The target is a Roadblock/LAMTOR2 domain-containing protein from Candidatus Lokiarchaeota. Its site combines a helix bearing acidic and hydrophobic side chains, a largely polar loop, and a cluster of aromatic residues. The binder is a 115-residue nanobody.

Target sequence: MLDLLFNFVHINNIIMDYENLIFDLLDSEPSIFGGALIDSNGKLLFQTENWDLSQDLDQINSAIEESQKSDGKNPGSISIMKLTYMVIEFIPERIIATNVMKKGHIIIAPSKKATLVTFIDPNKGPRDVLFVIQNFARKL

Starting nanobody: QVQLVESGGGLVQAGGSLRLSCAASGFKIRYYHMYWYRQAPGKEREWVAAILGRGGSTEYADSVKGRFTISRDNAKNTVYLQMNSLKPEDTAVYYCYVRLVNEYWGQGTQVTVSA

Modelled complex:
């Protein structure tokens, strides 16, 4: 009886609600306009509406994978929904890219369980909300 | 595609009331901040009211507090602006607005308040 109840509670504590997690972030930091989560196998877990990473997922996953390597190849840019973002940071903790026509910024924050991808208000500096995003990613 | 369509504007006497609607499509309004702005002739567009995120808390410009109420019906994907005790200075084109990855504005609806 106790073993079955313990297992049930333990399983439920592992289950995550990715939709609520992302919207908690967006509610707390208004300069984050969109978000997505990618699992450790490169599968898209969740993305906010009117932002669709599915066509760019292979390229994004390749960039994440390379950023984890000491000799990884910086792609120089990433493309999301046919907009080009120039990579300005490329380290294991984060990829930061910005659109040269001031259409916005992308921050990718890998963690042990998942990778957070965010779209940032073009009127902010690309690093203005970095601390918030990295702290959120560490909790994944 | 994201679309915002306002309706409910018209001509009304001072002290009267109007209810504006903003029908949204292409996204679920319950997740996002939704705004009303207005623009009077010869003036810059100004913020009027907001209904915020999932919690649905509301904010108002000082000039409309106590007279205007923003609300929404998530099932109809529609935002409302109830305007009471209307004054001639409320005369403007009223716009619905959302910021997602992109900005989206409605076409606007004219409100005219006669003395």
């Amino acid at each position: 009886m106790l073993d079955l109840l313990f297992n049930f509670v333990h399983i439920n504590n592992i289950i995550m609600d990715y939709e609520n997690l992302i919207f908690d972030l967006l509610d707390s930091e208004p300069s984050i306009f969109g978000g997505a989560l990618i699992d450790s196998n490169g599968k898209l877990l969740f993305q906010t509406e009117n932002w669709d990473l599915s066509q760019d997922l292979d390229q994004i996953n390749s960039a994440i994978e390379e950023s984890q390597k000491s000799d990884g190849k910086n792609p120089g840019s990433i493309s999301i929904m046919k907009l080009t973002y120039m990579v300005i940071e490329f380290i294991p903790e984060r990829i930061i890219a910005t659109n040269v026509m001031k259409k916005g910024h992308i921050i990718i924050a890998p963690s042990k369980k998942a990778t957070l991808v965010t779209f940032i208000d073009p009127n902010k500096g690309p690093r203005d909300v970095l601390f918030v995003i990295q702290n959120f990613a560490r909790k994944l | 595609q994201v679309q915002l369509v306002e309706s409910g504007g018209g001509l009304v006497q001072a002290g009267g009331s109007l209810r504006l609607s903003c029908a949204a499509s292409g996204f679920k309004i319950r997740y996002y901040h939704m705004y009303w702005y207005r623009q009077a002739p010869g003036k810059e567009r100004e913020w009027v009211a907001a209904i915020l995120g999932r919690g649905g808390s509301t904010e108002y410009a000082d000039s409309v507090k106590g007279r205007f109420t923003i609300s929404r019906d998530n099932a109809k994907n529609t935002v409302y602006l109830q305007m009471n005790s209307l004054k001639p200075e409320d005369t403007a084109v009223y716009y619905c607005y959302v910021r997602l990855v992109n900005e989206y504005w409605g076409q606007g609806t004219q409100v005219t308040v006669s003395a």

Residues are numbered sequentially along each chain, not by an antibody scheme. On the target, the helix carries E19, N20, F23 and D27, the loop carries E49 and N50, and the aromatic cluster comprises F33, W51 and F119. Every structure and outcome here is predicted by computation, not measured.

## Variant 1: positions 32 and 101

Mutating Y to N at position 32 and V to T at position 101 is predicted to be deleterious. In the starting design, Y32 in CDR1 rests against target F23 and hydrogen-bonds to the backbone of target E49, while V101 in CDR3 meets target W51 and F119. The variant cannot be placed reliably on the target. Both mutations remove nonpolar surface, so either could be responsible.

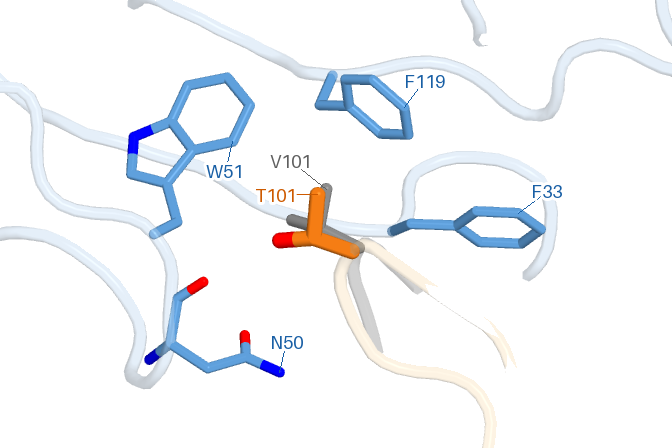
V to T at position 101, overlaid on the earlier pose, with the old side chain gray, the new one orange, and target F33, N50, W51 and F119 blue. The close-ups each come from a single predicted structure, whose polar contacts are dashed; the text counts only contacts that most of the models share.

## Variant 2: position 102

With N to Q at position 102, predicted affinity increases. In CDR3, N102 has no consistent partner, whereas Q102 hydrogen-bonds to target N50, probably because the extra methylene extends the amide's reach. Binder Y32 also gains a hydrogen bond to target E49. This variant becomes the working design.

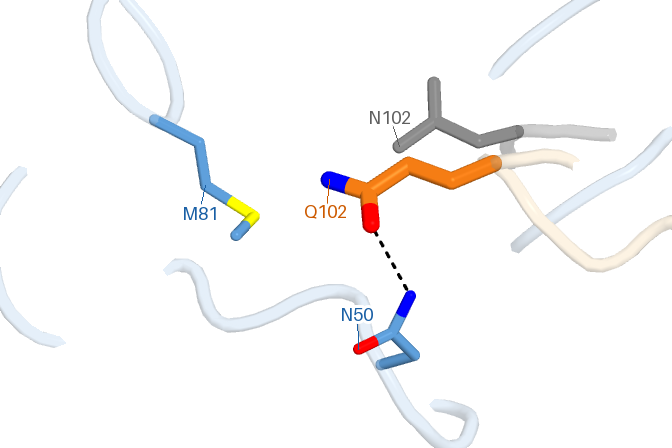
N to Q at position 102, with target N50 and M81.

## Variant 3: positions 27 and 32

Changing F to I at position 27 and Y to H at position 32 is predicted to be strongly deleterious. In the working design, both CDR1 residues engage target E49, F27 by packing and Y32 by hydrogen bonding, and Y32 also touches target F23. No dependable binding mode emerges for the variant. The larger rings may be needed here, though their contributions cannot be separated.

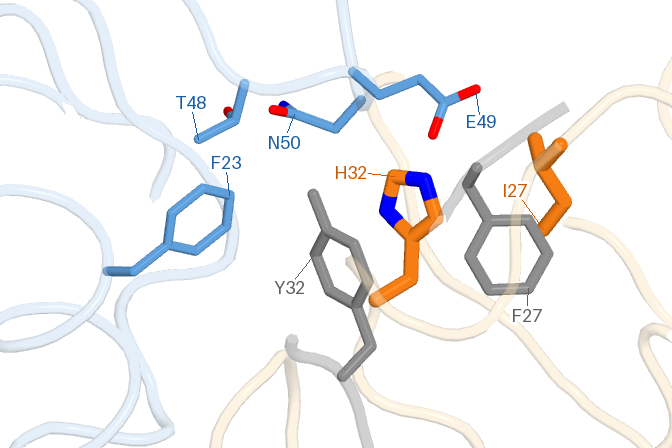
F to I at position 27 and Y to H at position 32, with target F23, T48, E49 and N50.

## Variant 4: positions 31 and 54

After Y to E at position 31 and R to L at position 54, predicted affinity decreases sharply. Binder Y31 contacts target E19 and F23, and R54 in CDR2 forms salt bridges with target D24 and D27. The variant's placement is uncertain, but adding a negative charge and removing a positive one plausibly suits this acidic helix poorly.

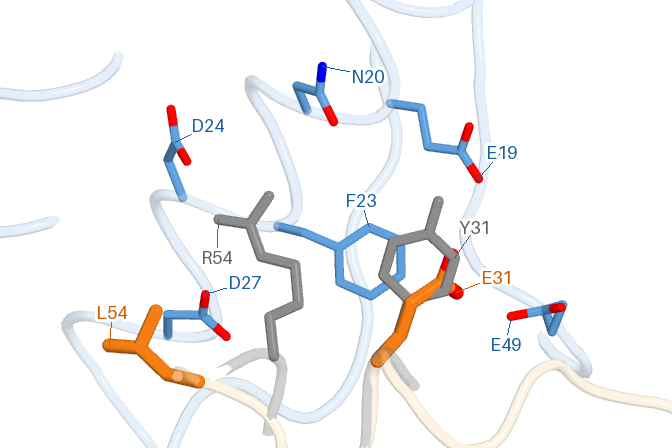
Y to E at position 31 and R to L at position 54, overlaid on the earlier pose, with target E19, F23, D24 and D27.

## Variant 5: positions 31 and 101

The pairing of Y to N at position 31 with V to P at position 101 is predicted to be strongly beneficial. P101 keeps valine's contacts with target W51 and F119 and adds target F33. Proline's rigid ring often sits well against aromatic faces and may also steady CDR3. N31 stays against target F23 but gives up tyrosine's contacts with target E19.

Neighboring contacts shift too. Binder R54 trades its salt bridges to target D24 and D27 for one to E19, and loses its hydrogen bond to the target's F23 backbone. Binder H33 now hydrogen-bonds to the backbone of target L26 and touches target P30. Neither mutation can be credited alone, and both enter the working design.

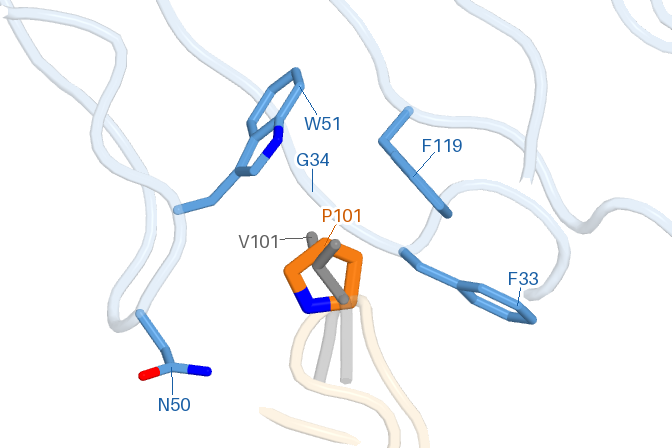
V to P at position 101, with target F33, W51 and F119.

## Variant 6: position 100

With L to M at position 100, predicted affinity decreases. L100 in CDR3 lies against target N50 and hydrogen-bonds to it through its own backbone. Methionine touches target E49 and N50 but loses that bond, and binder V2 and Y104 also let go of N50. New contacts from binder R54 and Q102 apparently do not compensate.

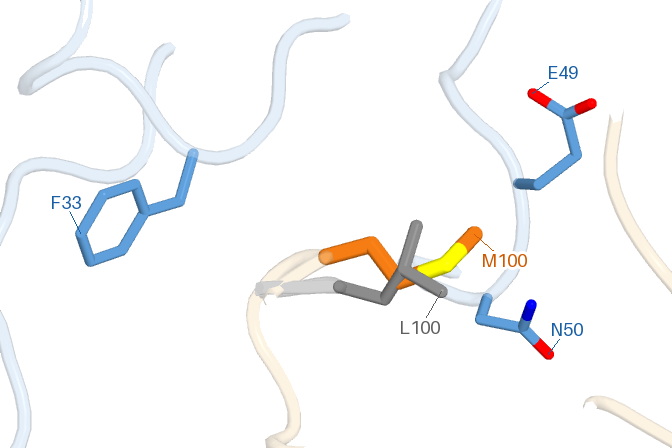
L to M at position 100, with target F33, E49 and N50.

## Variant 7: position 101

Mutating P to E at position 101 is predicted to be highly deleterious. Proline nestles among target F33, W51 and F119, and with glutamate no convincing complex is found. A likely reason is the cost of stripping water from a carboxylate in a nonpolar site.

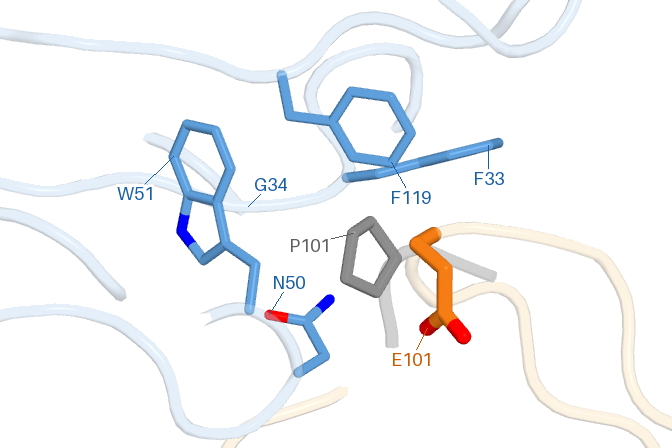
P to E at position 101, with target F33, W51 and F119.

## Variant 8: position 26

The change of G to E at position 26 is predicted to be neutral. This CDR1 glycine only grazes target E49, and glutamate finds no lasting contact, suggesting a position at the edge of the interface. The working design keeps glycine.

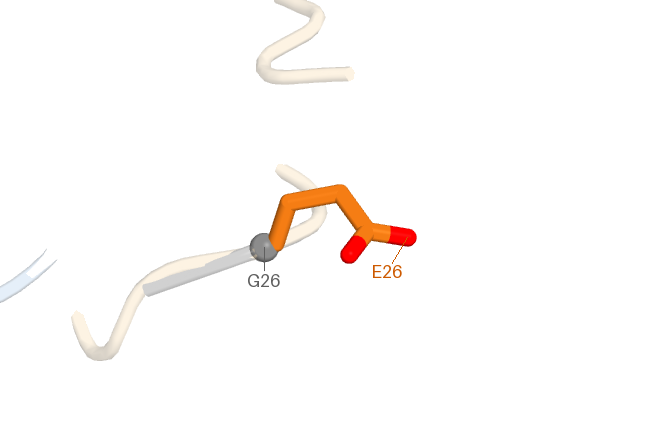
G to E at position 26, with no target residue near enough to draw.

## Variant 9: positions 100 and 102

Together, L to S at position 100 and Q to V at position 102 are predicted to be deleterious. S100 still touches target N50 but lacks leucine's backbone hydrogen bond. Q102, which by now only brushes target L83 and F119, gives way to a valine against target M81. Among other shifts, binder R54 returns from target E19 to D24 and D27, and binder R99 gains a backbone bond to target N50 while binder V2 loses touch with it. The echo of variant 6 suggests that losing leucine contributes, without proving it.

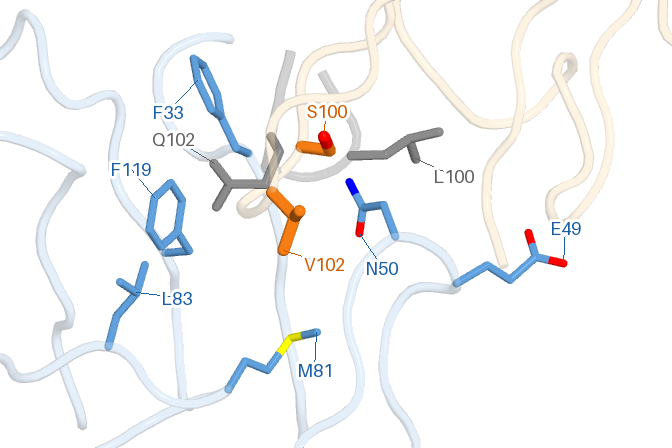
L to S at position 100 and Q to V at position 102, with target N50, M81, L83 and F119.

## Variant 10: positions 28 and 55

With K to T at position 28 and G to F at position 55, predicted affinity increases. Before and after, both positions hydrogen-bond through their backbones, 28 in CDR1 to target E49 and 55 in CDR2 to target D27. These unchanged contacts do not explain the gain. Both mutations join the working design.

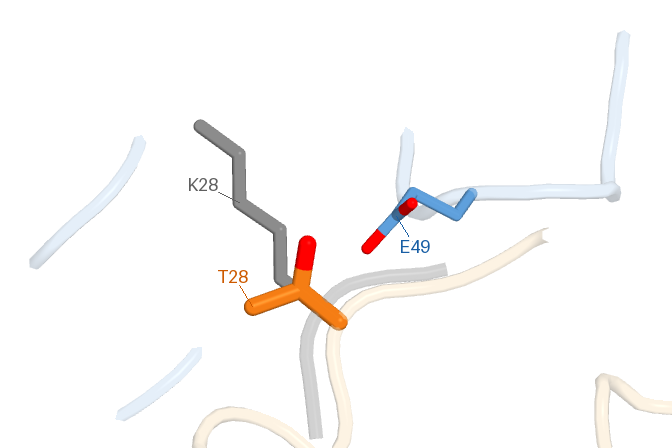
K to T at position 28, with target E49.

## Variant 11: position 101

P to N at position 101 brings a large decrease in predicted affinity. Proline's fit against target F33, W51 and F119 gives way to a complex too uncertain to interpret. Since asparagine is uncharged, glutamate's charge is probably not the whole story in variant 7. Both replacements are polar, and both free a backbone that proline restrains.

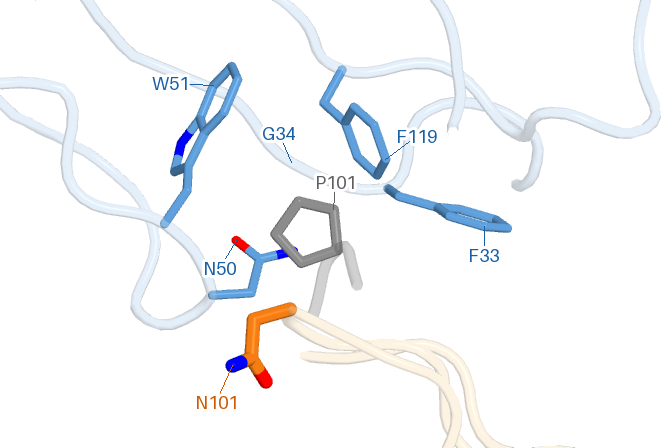
P to N at position 101, with target F33, W51 and F119.

## Variant 12: positions 28 and 31

Combining T to S at position 28 with N to E at position 31 is predicted to be strongly deleterious. S28 preserves the backbone bond to target E49. E31 still meets target F23 but brings its negative charge near target E19, and binder Y32 loses a hydrogen bond to target E49. Repulsion is the likeliest explanation, although serine is not tested alone.

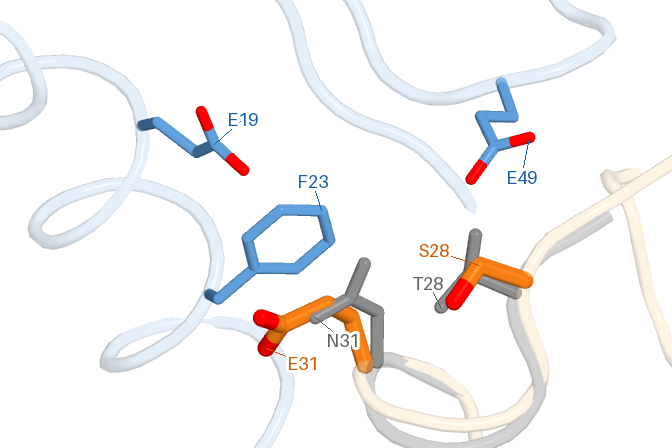
T to S at position 28 and N to E at position 31, with target E19, F23 and E49.

## Variant 13: positions 53 and 54

When CDR2 takes G to H at position 53 and R to Y at position 54, predicted affinity decreases steeply. G53 only skims target D27, but R54 engages target E19, N20, F23 and D27. The variant has no trustworthy placement. Tyrosine cannot replace arginine's salt bridge to target E19, and histidine may crowd the helix, so either mutation could contribute.

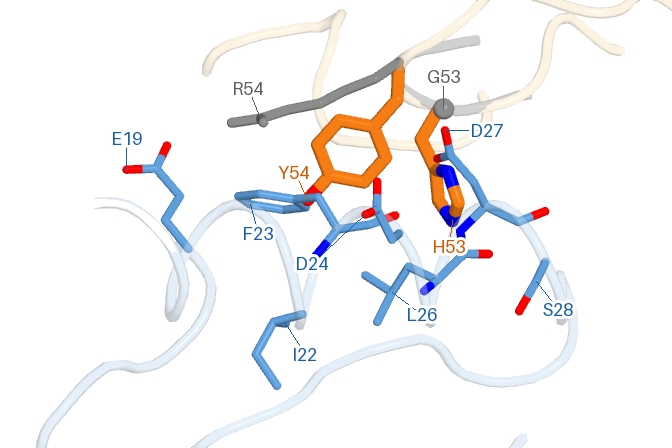
G to H at position 53 and R to Y at position 54, overlaid on the earlier pose, with target E19, F23, D24 and D27.

## Variant 14: positions 31 and 32

N to D at position 31 plus Y to S at position 32 is predicted to be highly deleterious. D31 remains against target F23 but sits near the like charge of target E49. Serine keeps none of tyrosine's contacts with those two residues. Binder L100 and Y104 also lose their hold on target N50, although binder T28 gains a hydrogen bond to target E49. Repulsion and the missing ring may both matter.

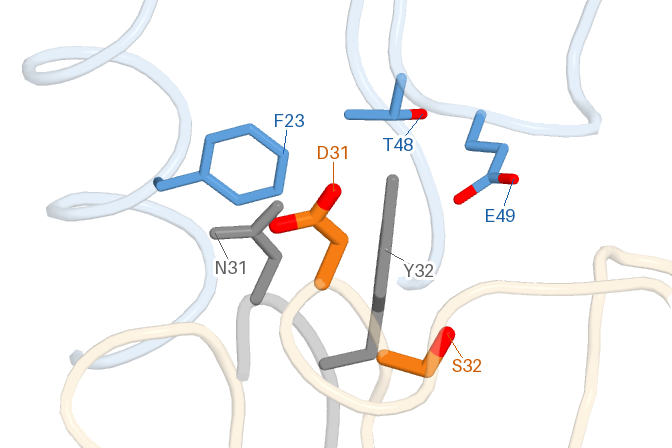
N to D at position 31 and Y to S at position 32, with target F23, T48 and E49.

## Variant 15: position 99

With R to K at position 99, predicted affinity decreases. Both side chains lie against target F33 from CDR3, so the contacts leave the difference unexplained. Arginine's flat guanidinium group may suit the aromatic face better than lysine's amine.

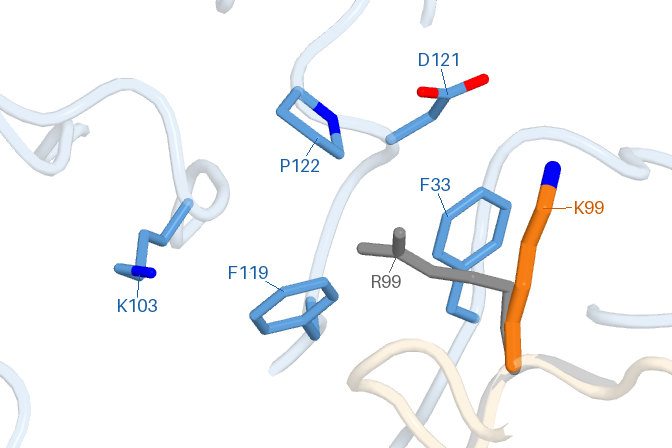
R to K at position 99, with target F33, K103, F119, D121 and P122.

## What the target wants

The best design overall is variant 10, with predicted affinity far above the start and a confidently modelled interface. It carries K to T at position 28, Y to N at position 31, G to F at position 55, V to P at position 101 and N to Q at position 102.

Final nanobody: QVQLVESGGGLVQAGGSLRLSCAASGFTIRNYHMYWYRQAPGKEREWVAAILGRFGSTEYADSVKGRFTISRDNAKNTVYLQMNSLKPEDTAVYYCYVRLPQEYWGQGTQVTVSA

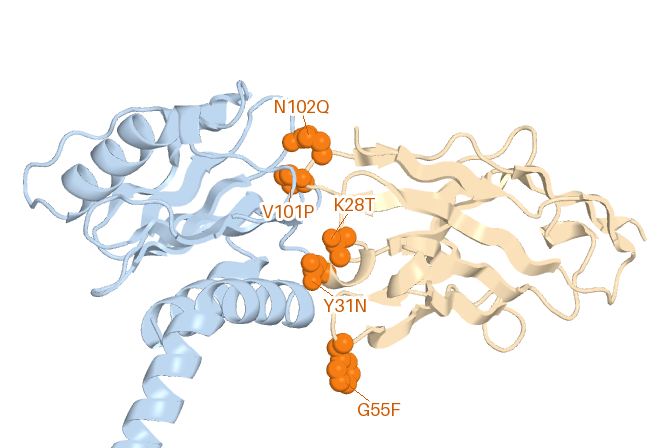
The final complex, with the target pale blue, the binder pale orange, and side chains that differ from the start as orange spheres.

In CDR3, the predictions favor a compact, nonpolar proline at 101 against the target's aromatic cluster, leucine at 100 against target N50, and arginine at 99 on target F33. Single mutations support all three. Binder V2 and Y104 add to the hold on target N50. Glutamine is favored over asparagine at 102, although its initial hydrogen bond does not persist.

In CDR1 and CDR2, the evidence comes from paired mutations and is less specific. The predictions favor aromatic F27 and Y32 beside target E49, an uncharged residue at 31 against target F23, and a positively charged arginine at 54 facing the acidic helix. Binder H33 reaches target L26 and P30, while binder T28 and F55, favored as a pair, make their contacts through the backbone.

The changes to avoid, by these predictions, are polar residues at 101, acidic residues at 31, smaller replacements for the tyrosine at 32, and loss of the leucine at 100 or the arginines at 54 and 99.